# Nanobody mutations against a Thiotrichales response regulator

The target is a two-component system response regulator from Thiotrichales.

Target sequence: MPDSLRFVIADDESHIRNLLEIMVSSIGYEVVGLAEDGKQALQMYTDLQPDVLLLDINMPNMSGVDVLHEVITMNPSAIVIMLTSLNSLDIVRQCLGGGAKQYILKDNSIDNMRTILEEAILKNITAELL

Starting nanobody, the first reference (numbered sequentially along the chain): QVQLQESGGGLVQAGGSLRLSCAASGNTSRIKASGWYRQAPGKEREFVAGILGAGSAEYADSVKGRFTISRDNAKNTVYLQMNSLKPEDTAVYYCAVLLRLGAGSSGSKTYWGQGTQVTVSS

Structure prediction before any mutation:
């Protein structure tokens, strides 16, 4: 059986973490960590070495932007997908320039979030085959 | 470690079909993704098709609608069904897998098969 991709989900709202955990699991991938703030997110990334980090921008103790910078510094090939609201899109464009691979609007339908996530994973993982 | 064995190549007339197989052995439970690449004489190796563990597949534009990648998990085998073959599909076809280097690690390495020749005559 092929390997299951491993995810860490970082968002300070428990409802969002639970929703995303269900979505990732329904695709057939594994959630190995749920972080509620930026310091936990960075620690879990280091300790658990996930294939994908889903990363909220607005978190206590360490912002998602700062977590992104640290993760990309450690692993320039990291697959980080930003979680954002509509009023954060300018910051998201900055994150994409800083190494994030994609973003997901938290207000999207679950079907749209799944589509965006699956396409981002497919593109970035198949590029690693090269 | 993983070992890959391609088969199914050969000579076929334009418009014909071939099915390539790539049987994997070894640490097959660590395969994150599998794919097919090809290399024609004097050209760079190019992506043909890839498939993830969850089943999502991607294709190069030049083969979309003609080629299908699939996987048989019981046999640890990835297939490339090639239909409507053209002389420009002539190449050595390589199976590749992206293998996780260690349990609980995000590090990966690509392993390649030896290649199988596909020749499409006009």
């Amino acid at each position: 059986m092929p390997d299951s991709l491993r995810f860490v989900i970082a968002d300070d709202e428990s409802h969002i973490r639970n929703l995303l955990e269900i979505m990732v699991s329904s695709i057939g991938y594994e959630v190995v960590g749920l972080a509620e703030d930026g310091k936990q997110a960075l620690q879990m990334y280091t300790d658990l070495q996930p294939d994908v980090l889903l990363l909220d921008i607005n978190m206590p103790n360490m912002s998602g932007v700062d977590v992104l910078h640290e993760v990309i510094t450690m692993n320039p090939s990291a697959i980080v997908i930003m979680l954002t609201s509509l009023n954060s899109l300018d910051i998201v464009r900055q994150c994409l320039g800083g190494g994030a691979k994609q973003y997901i609007l938290k207000d999207n339908s679950i079907d749209n979030m799944r589509t965006i996530l699956e396409e981002a994973i497919l593109k970035n993982i198949t590029a690693e085959l090269l | 470690q993983v070992q890959l064995q391609e088969s199914g190549g050969g000579l076929v007339q334009a418009g014909g079909s071939l099915r390539l197989s790539c049987a994997a052995s070894g640490n097959t439970s660590r395969i994150k993704a599998s794919g097919w690449y090809r290399q024609a004489p004097g050209k760079e190796r190019e992506f043909v098709a890839g498939i993830l563990g969850a089943g999502s597949a991607e294709y190069a534009d030049s083969v979309k609608g003609r080629f299908t990648i699939s996987r048989d998990n019981a046999k640890n085998t990835v297939y490339l069904q090639m239909n409507s073959l053209k002389p420009e599909d002539t190449a050595v076809y390589y199976c590749a897998v992206l293998l996780r280097l260690g349990a609980g690690s995000s590090g990966s390495k690509t392993y390649w098969g030896q290649g199988t020749q596909v020749t499409v005559s006009s």

All structures and binding effects here are computed, not measured.

## The target's N-terminus and neighboring loops

Binder S29 (CDR1) shares a backbone hydrogen bond with target D3, G53 (CDR2) grazes target P2 and D3, and R100 (CDR3) forms salt bridges with target D3 and D51. Do predictions make S29Y/G53V/R100I worth synthesizing for tighter binding?

Result: No, it is predicted to bind far worse. No reliable pose emerges. Losing the salt bridges is a plausible cause, but the three mutations cannot be separated.

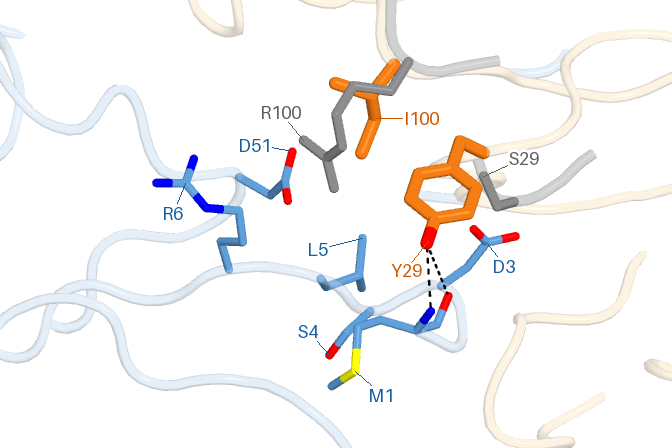
R100I and S29Y near target D3 and D51, with old side chains gray, new ones orange and target residues blue. Throughout, dashed lines are the polar contacts of just the one model drawn; the description keeps to bonds found in a majority of the models.

Binder S105 (CDR3) lightly touches target R6, Q49 and D51. Rank S105T against the reference: which is predicted to bind more strongly?

Result: The candidate is predicted to be stronger and becomes the reference. Threonine only brushes target R6 and Q49, so the contacts do not explain the gain.

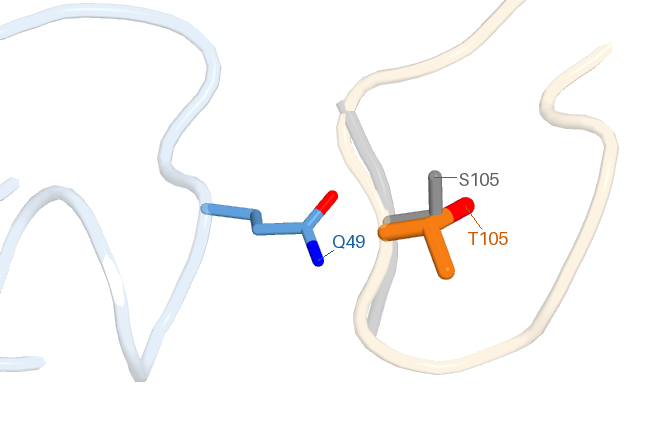
S105T beside target Q49.

Binder R100 bridges target D3 and D51, despite the like charge of target R6 nearby. Does R100Q undermine the reference's predicted binding?

Result: Yes, severely, and the model cannot place the binder with confidence. Glutamine can form hydrogen bonds but is shorter and neutral, which suggests that the two aspartates need arginine's charge or reach.

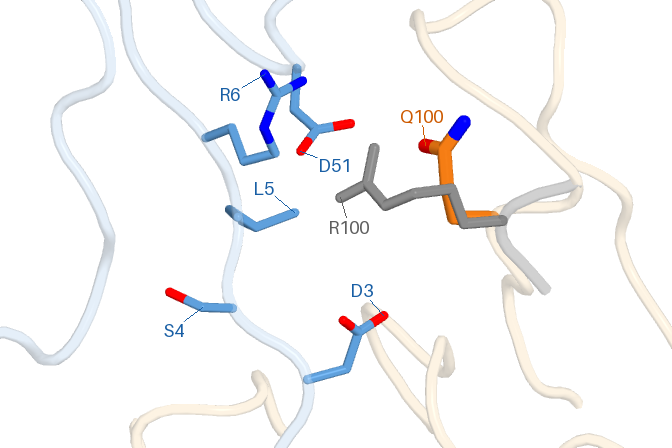
R100Q with target D3, R6 and D51.

## The helical face

Binder I31 (CDR1) shares a backbone hydrogen bond with target D3. In CDR2, L52 rests on target I121, L122 and I125, and A57 grazes target L122. Is I31T/L52R/A57V expected to bind less well than the reference?

Result: Yes, much weaker binding is predicted, with no dependable pose. Arginine may be ill suited to that hydrophobic helix surface, though the other mutations could share the blame.

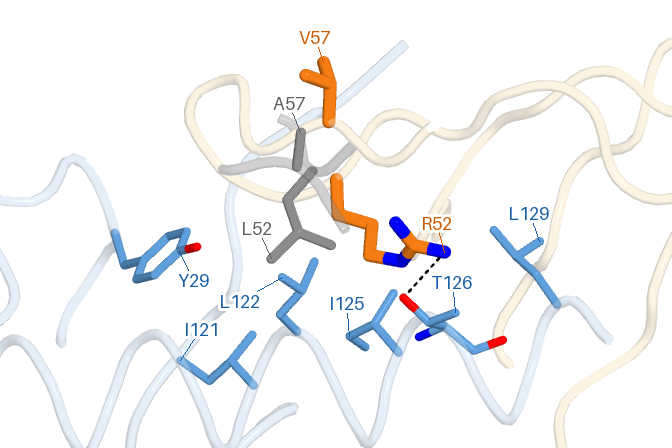
L52R and A57V near target I121, L122 and I125.

Binder A96, at the base of CDR3, makes faint contact with target L129. Is A96T predicted to be worth making for tighter binding?

Result: Yes, likely worth it, and it joins S105T in the reference. The contact stays faint, but binder A33 and W112 now pack against target L129 and L130, respectively. Binder L98 loses its packing on target L129, and binder T110 its hydrogen bond there. The gain may come from resettling around the target's C-terminus.

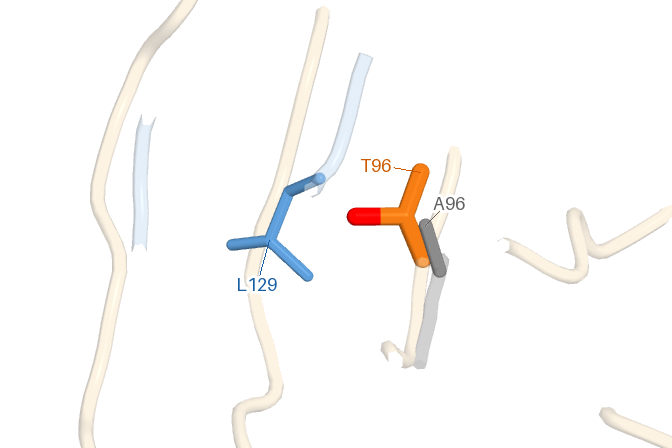
A96T beside target L129.

Binder S56 (CDR2) lies against target L122. Which is predicted to bind more strongly, S56T or the reference?

Result: The reference, by a wide margin. Threonine keeps that contact and adds a hydrogen bond to target E118, but binder A33 and W112 lose their packing on target L129 and L130. A local gain seems to carry a distant cost.

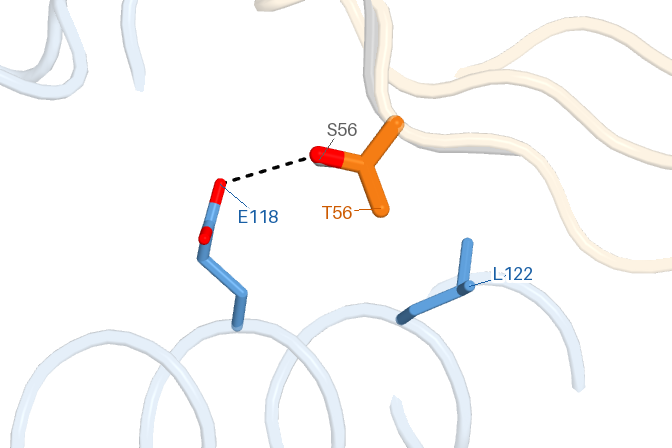
S56T with target E118 and L122.

Binder S56 meets target L122 with a small, polar side chain. Does S56I undermine what the reference does well in the model?

Result: Yes, predicted binding falls sharply. Isoleucine reaches target Y29, E118 and L122, binder F47 meets target T126, and binder T110 regains its hydrogen bond to target L129. These additions do not explain the loss. Threonine and isoleucine both branch at the beta carbon, a shape this position may tolerate poorly.

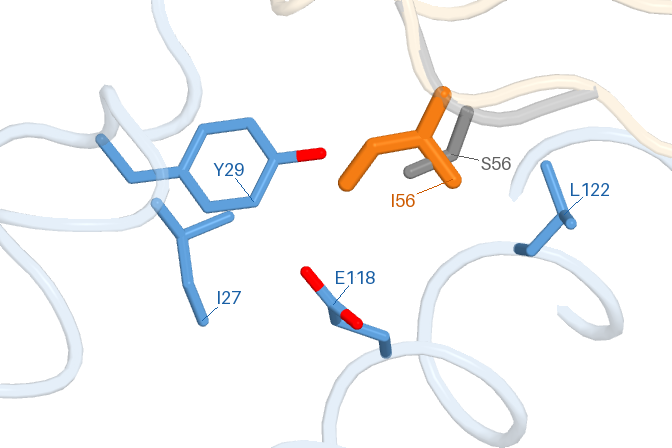
S56I with target Y29, E118 and L122.

## The CDRs between the target's two termini

Binder G35 (CDR1) grazes target L129, and R100 pairs with target D3 and D51. Binder T110 (CDR3) hydrogen-bonds to the backbone of target E128 and leans on L129. Would G35V/R100Y/T110I be expected to bind less well than the reference?

Result: Yes, far weaker binding is expected, and the pose is unresolved. Removing arginine could be enough, as R100Q suggests, so little can be inferred about the other two mutations.

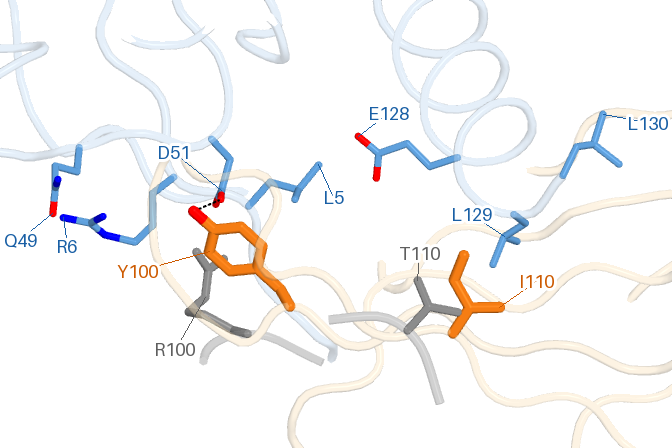
R100Y and T110I with target D51, E128 and L129.

Binder R30 (CDR1) only brushes target D3. Do predictions support synthesizing R30N for tighter binding?

Result: No, it is predicted to bind worse. Asparagine grazes target M1 and D3, while binder R100 loses its hydrogen bond to the backbone of target S4. Even a loosely placed positive charge may help near the acidic D3.

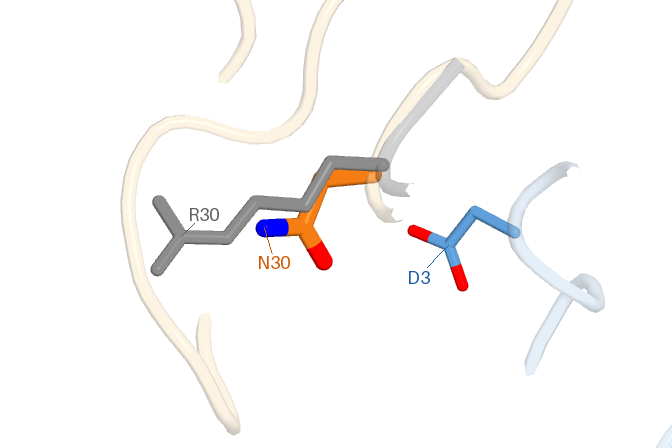
R30N near target D3.

Binder L52 sits against target I121, L122 and I125. How does L52M rank against the reference in predicted binding?

Result: The reference is predicted to be much stronger. Methionine keeps target L122 and I125 but trades I121 for L5. Hydrophobicity alone seems insufficient, and leucine's compact, branched shape may fit this helix better.

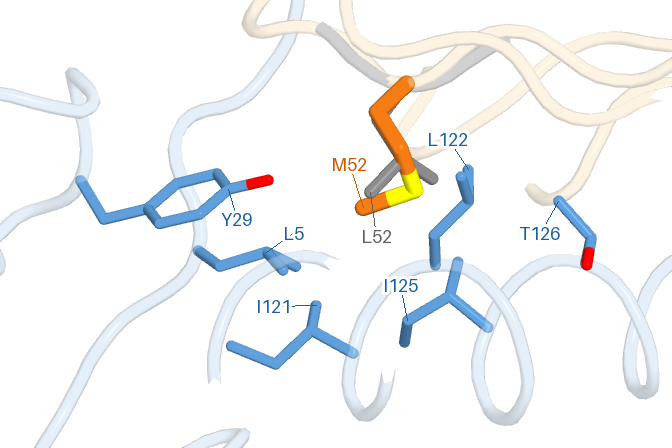
L52M with target L5, I121, L122 and I125.

Binder T28 (CDR1) grazes target M1, A54 (CDR2) rests on target Y29, and T110 hydrogen-bonds to the backbone of target E128. Does T28Y/A54V/T110I undermine the reference's modelled binding?

Result: Yes, heavily. Tyrosine remains peripheral, valine adds contact with target G28, and isoleucine packs on target E128 and L129 without the hydrogen bond. Binder R30 moves against target D3, but binder S29 and R100 lose their hydrogen bonds to target D3 and S4. The lost bonds may matter, though no single mutation can be blamed.

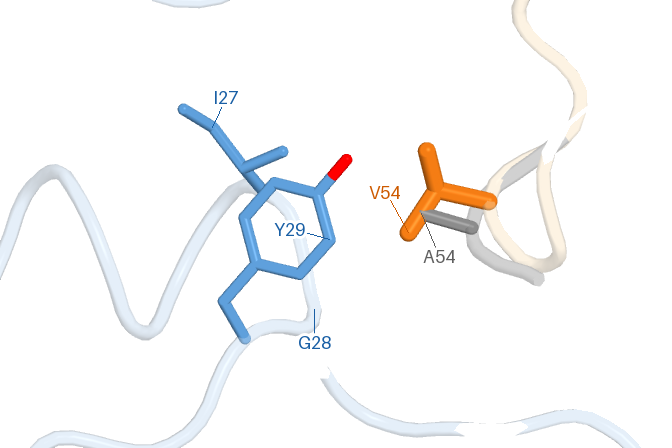
A54V with target G28 and Y29.

Binder L52 packs against the target helix, G53 skims target P2 and D3, and T105 skims target R6, Q49 and D51. Is weaker binding predicted for L52P/G53L/T105V?

Result: Yes, much weaker binding is predicted, and no credible pose is found. Proline could remove leucine's packing and distort CDR2, but its effect is not isolated.

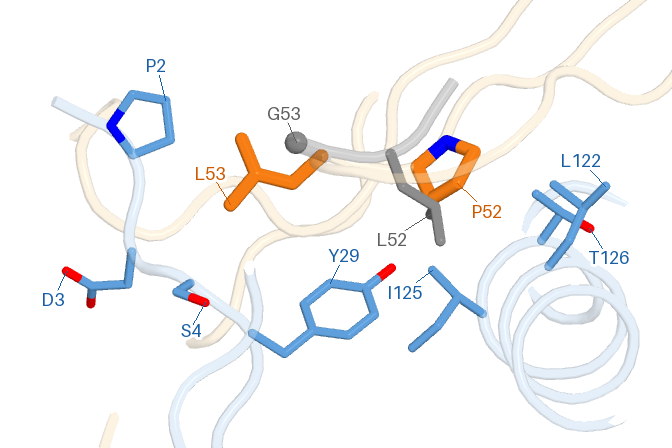
L52P and G53L near target P2, D3, L122 and I125.

Binder G53 has only glancing contact with target P2 and D3. Is G53D predicted to be worth making for tighter binding?

Result: No, it is expected to bind far worse. Aspartate presses against target P2, D3 and S4, and binder K32 loses its packing on target D3. Repulsion between the two aspartates is a likely cause.

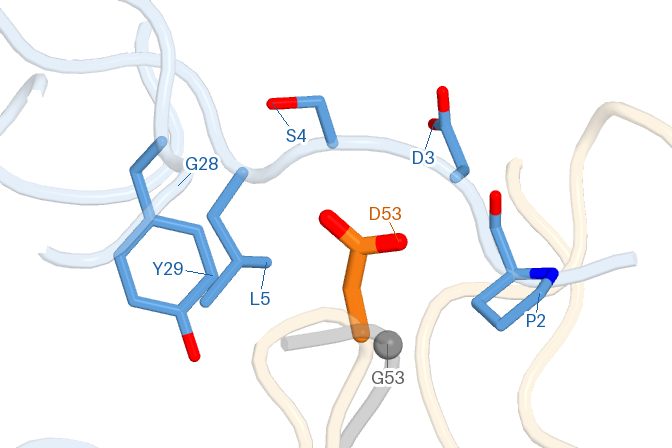
G53D beside target P2, D3 and S4.

Besides its salt bridges, binder R100 hydrogen-bonds to the backbone of target S4. Which is predicted to bind more strongly, R100K or the reference?

Result: The reference, by far, and the candidate has no trustworthy pose. Positive charge alone is apparently not enough. Arginine's broad guanidinium group can engage several partners at once, which lysine's single amino group may fail to match.

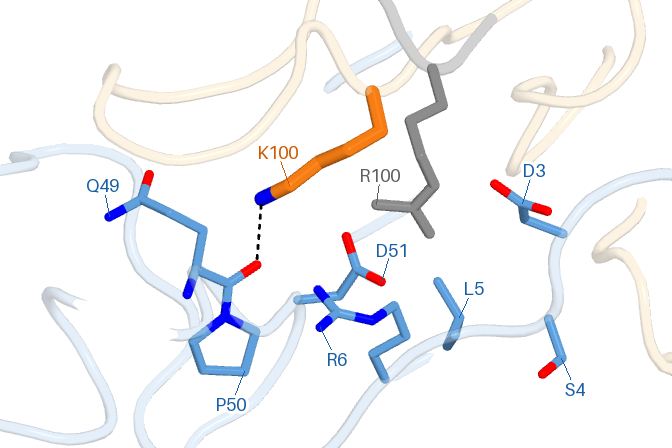
R100K with target D3, S4 and D51.

## CDR2 and the rim of the interface

Binder E58 (CDR2) lies on target L122 and hydrogen-bonds to target T126. Does E58K undermine the reference's predicted binding?

Result: No, it keeps pace, but it is not carried forward. Lysine packs against both residues without the hydrogen bond, suggesting that a long side chain of either charge can serve.

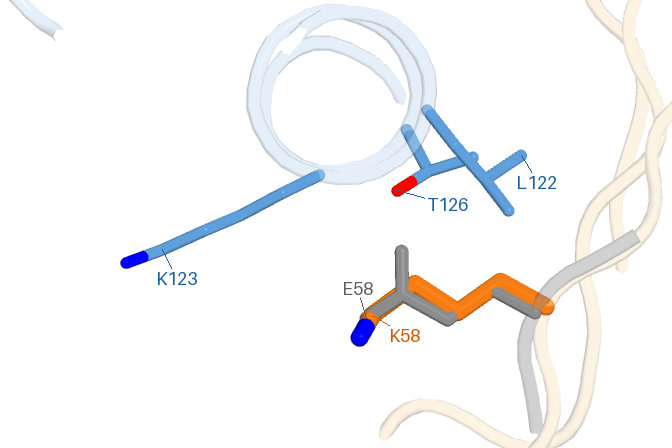
E58K with target L122, K123 and T126.

Binder G53 grazes target P2 and D3, A54 touches target Y29, and S56 touches target L122. Is G53P/A54I/S56R expected to bind less well than the reference?

Result: No, better binding is predicted, and all three mutations enter the reference. Proline keeps the light contacts, isoleucine rests on target Y29, and arginine leaves target L122 to form a salt bridge with E118. Binder I31 loses its hydrogen bond to target D3, and binder K32 its packing on target D3 and L5. The salt bridge or a stiffer loop could explain the gain, but the credit belongs to the set.

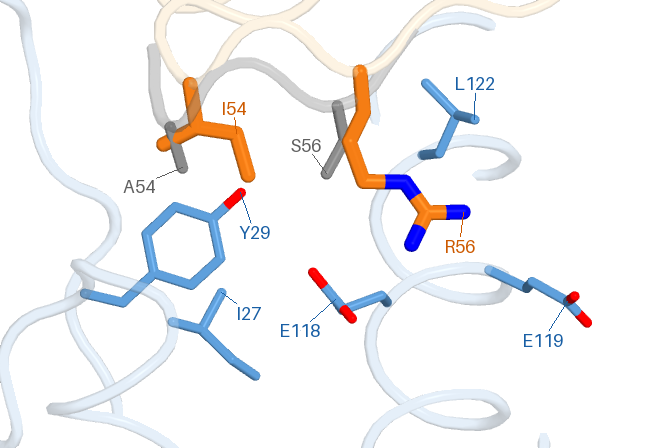
A54I and S56R with target Y29, E118 and L122.

Binder G50 (CDR2) barely reaches target T126 and L129. Do predictions make G50R worth synthesizing for tighter binding?

Result: No, it is predicted to bind much worse. Arginine packs on both residues and the binder shifts. Binder K32 and P53 gain contacts, but binder S29 loses its hydrogen bond to target D3, and binder Y37 and L52 lose target L129 and I125, respectively. There seems to be too little room for arginine.

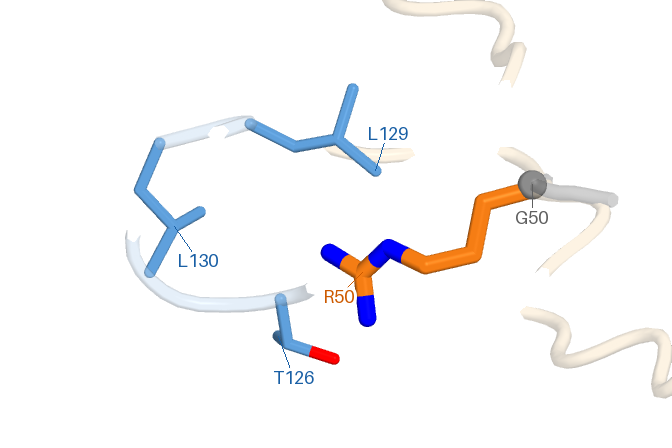
G50R near target T126 and L129, with the old binder laid onto the new pose.

Binder S106 (CDR3) rests on target Q49. Rank S106W against the reference: which is predicted to bind more strongly?

Result: The reference is predicted to be far stronger. Tryptophan spreads across target Y45, T46, Q49, M74 and N75, so lost contact does not explain the drop. Its bulk may suit this partly polar edge poorly.

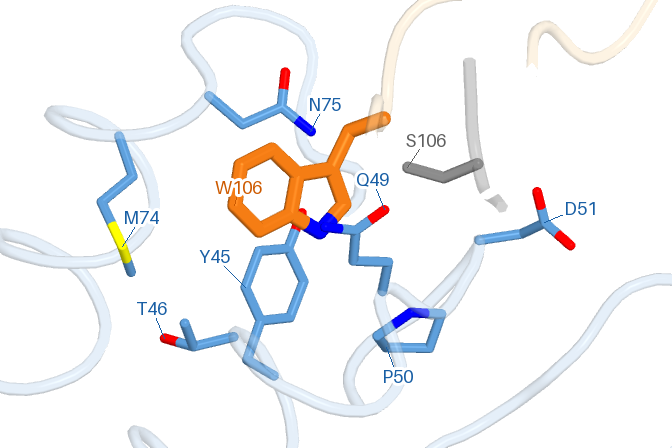
S106W with target Y45, T46, Q49, M74 and N75.

## What this target wants from a binder

The best design carries G53P/A54I/S56R/A96T/S105T. It has a confidently modelled interface and is predicted to bind far better than the start.

Its sequence: QVQLQESGGGLVQAGGSLRLSCAASGNTSRIKASGWYRQAPGKEREFVAGILPIGRAEYADSVKGRFTISRDNAKNTVYLQMNSLKPEDTAVYYCTVLLRLGAGTSGSKTYWGQGTQVTVSS

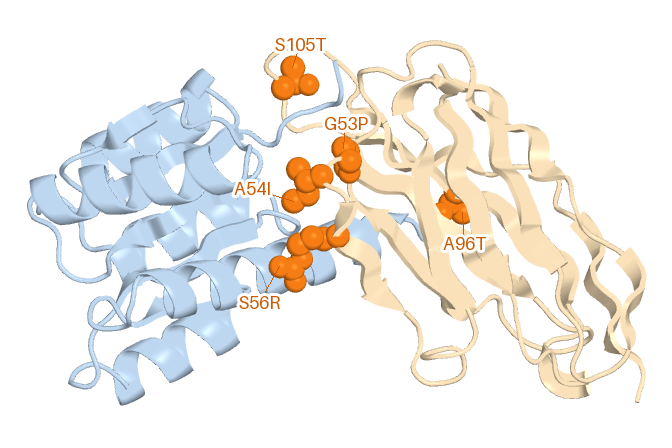
The final complex, with the target pale blue, the binder pale orange and side chains that differ from the start as orange spheres.

At target D3 and D51, the predictions favor arginine at binder position 100, where even lysine does not substitute. Binder K32 adds a salt bridge to target D51, and binder S29 a backbone hydrogen bond to target D3.

Along the helix, they favor leucine at binder 52, against target L122 and I125. The binder's P53, I54 and R56 are favored as a set, with I54 on target Y29 and R56 paired with target E118. Binder 58 accepts glutamate or lysine. At the target's C-terminus, binder A33, Y37, L98, T110 and W112 cover target E128 to L130. Threonine is favored at binder 96 and 105, despite little direct contact.

On the binder, the predictions argue against asparagine at 30, aspartate at 53, beta-branched side chains at 56, and bulky replacements for G50 or S106. Extra contact alone is a poor guide, since several candidates touch more of the target yet are predicted to bind much less well.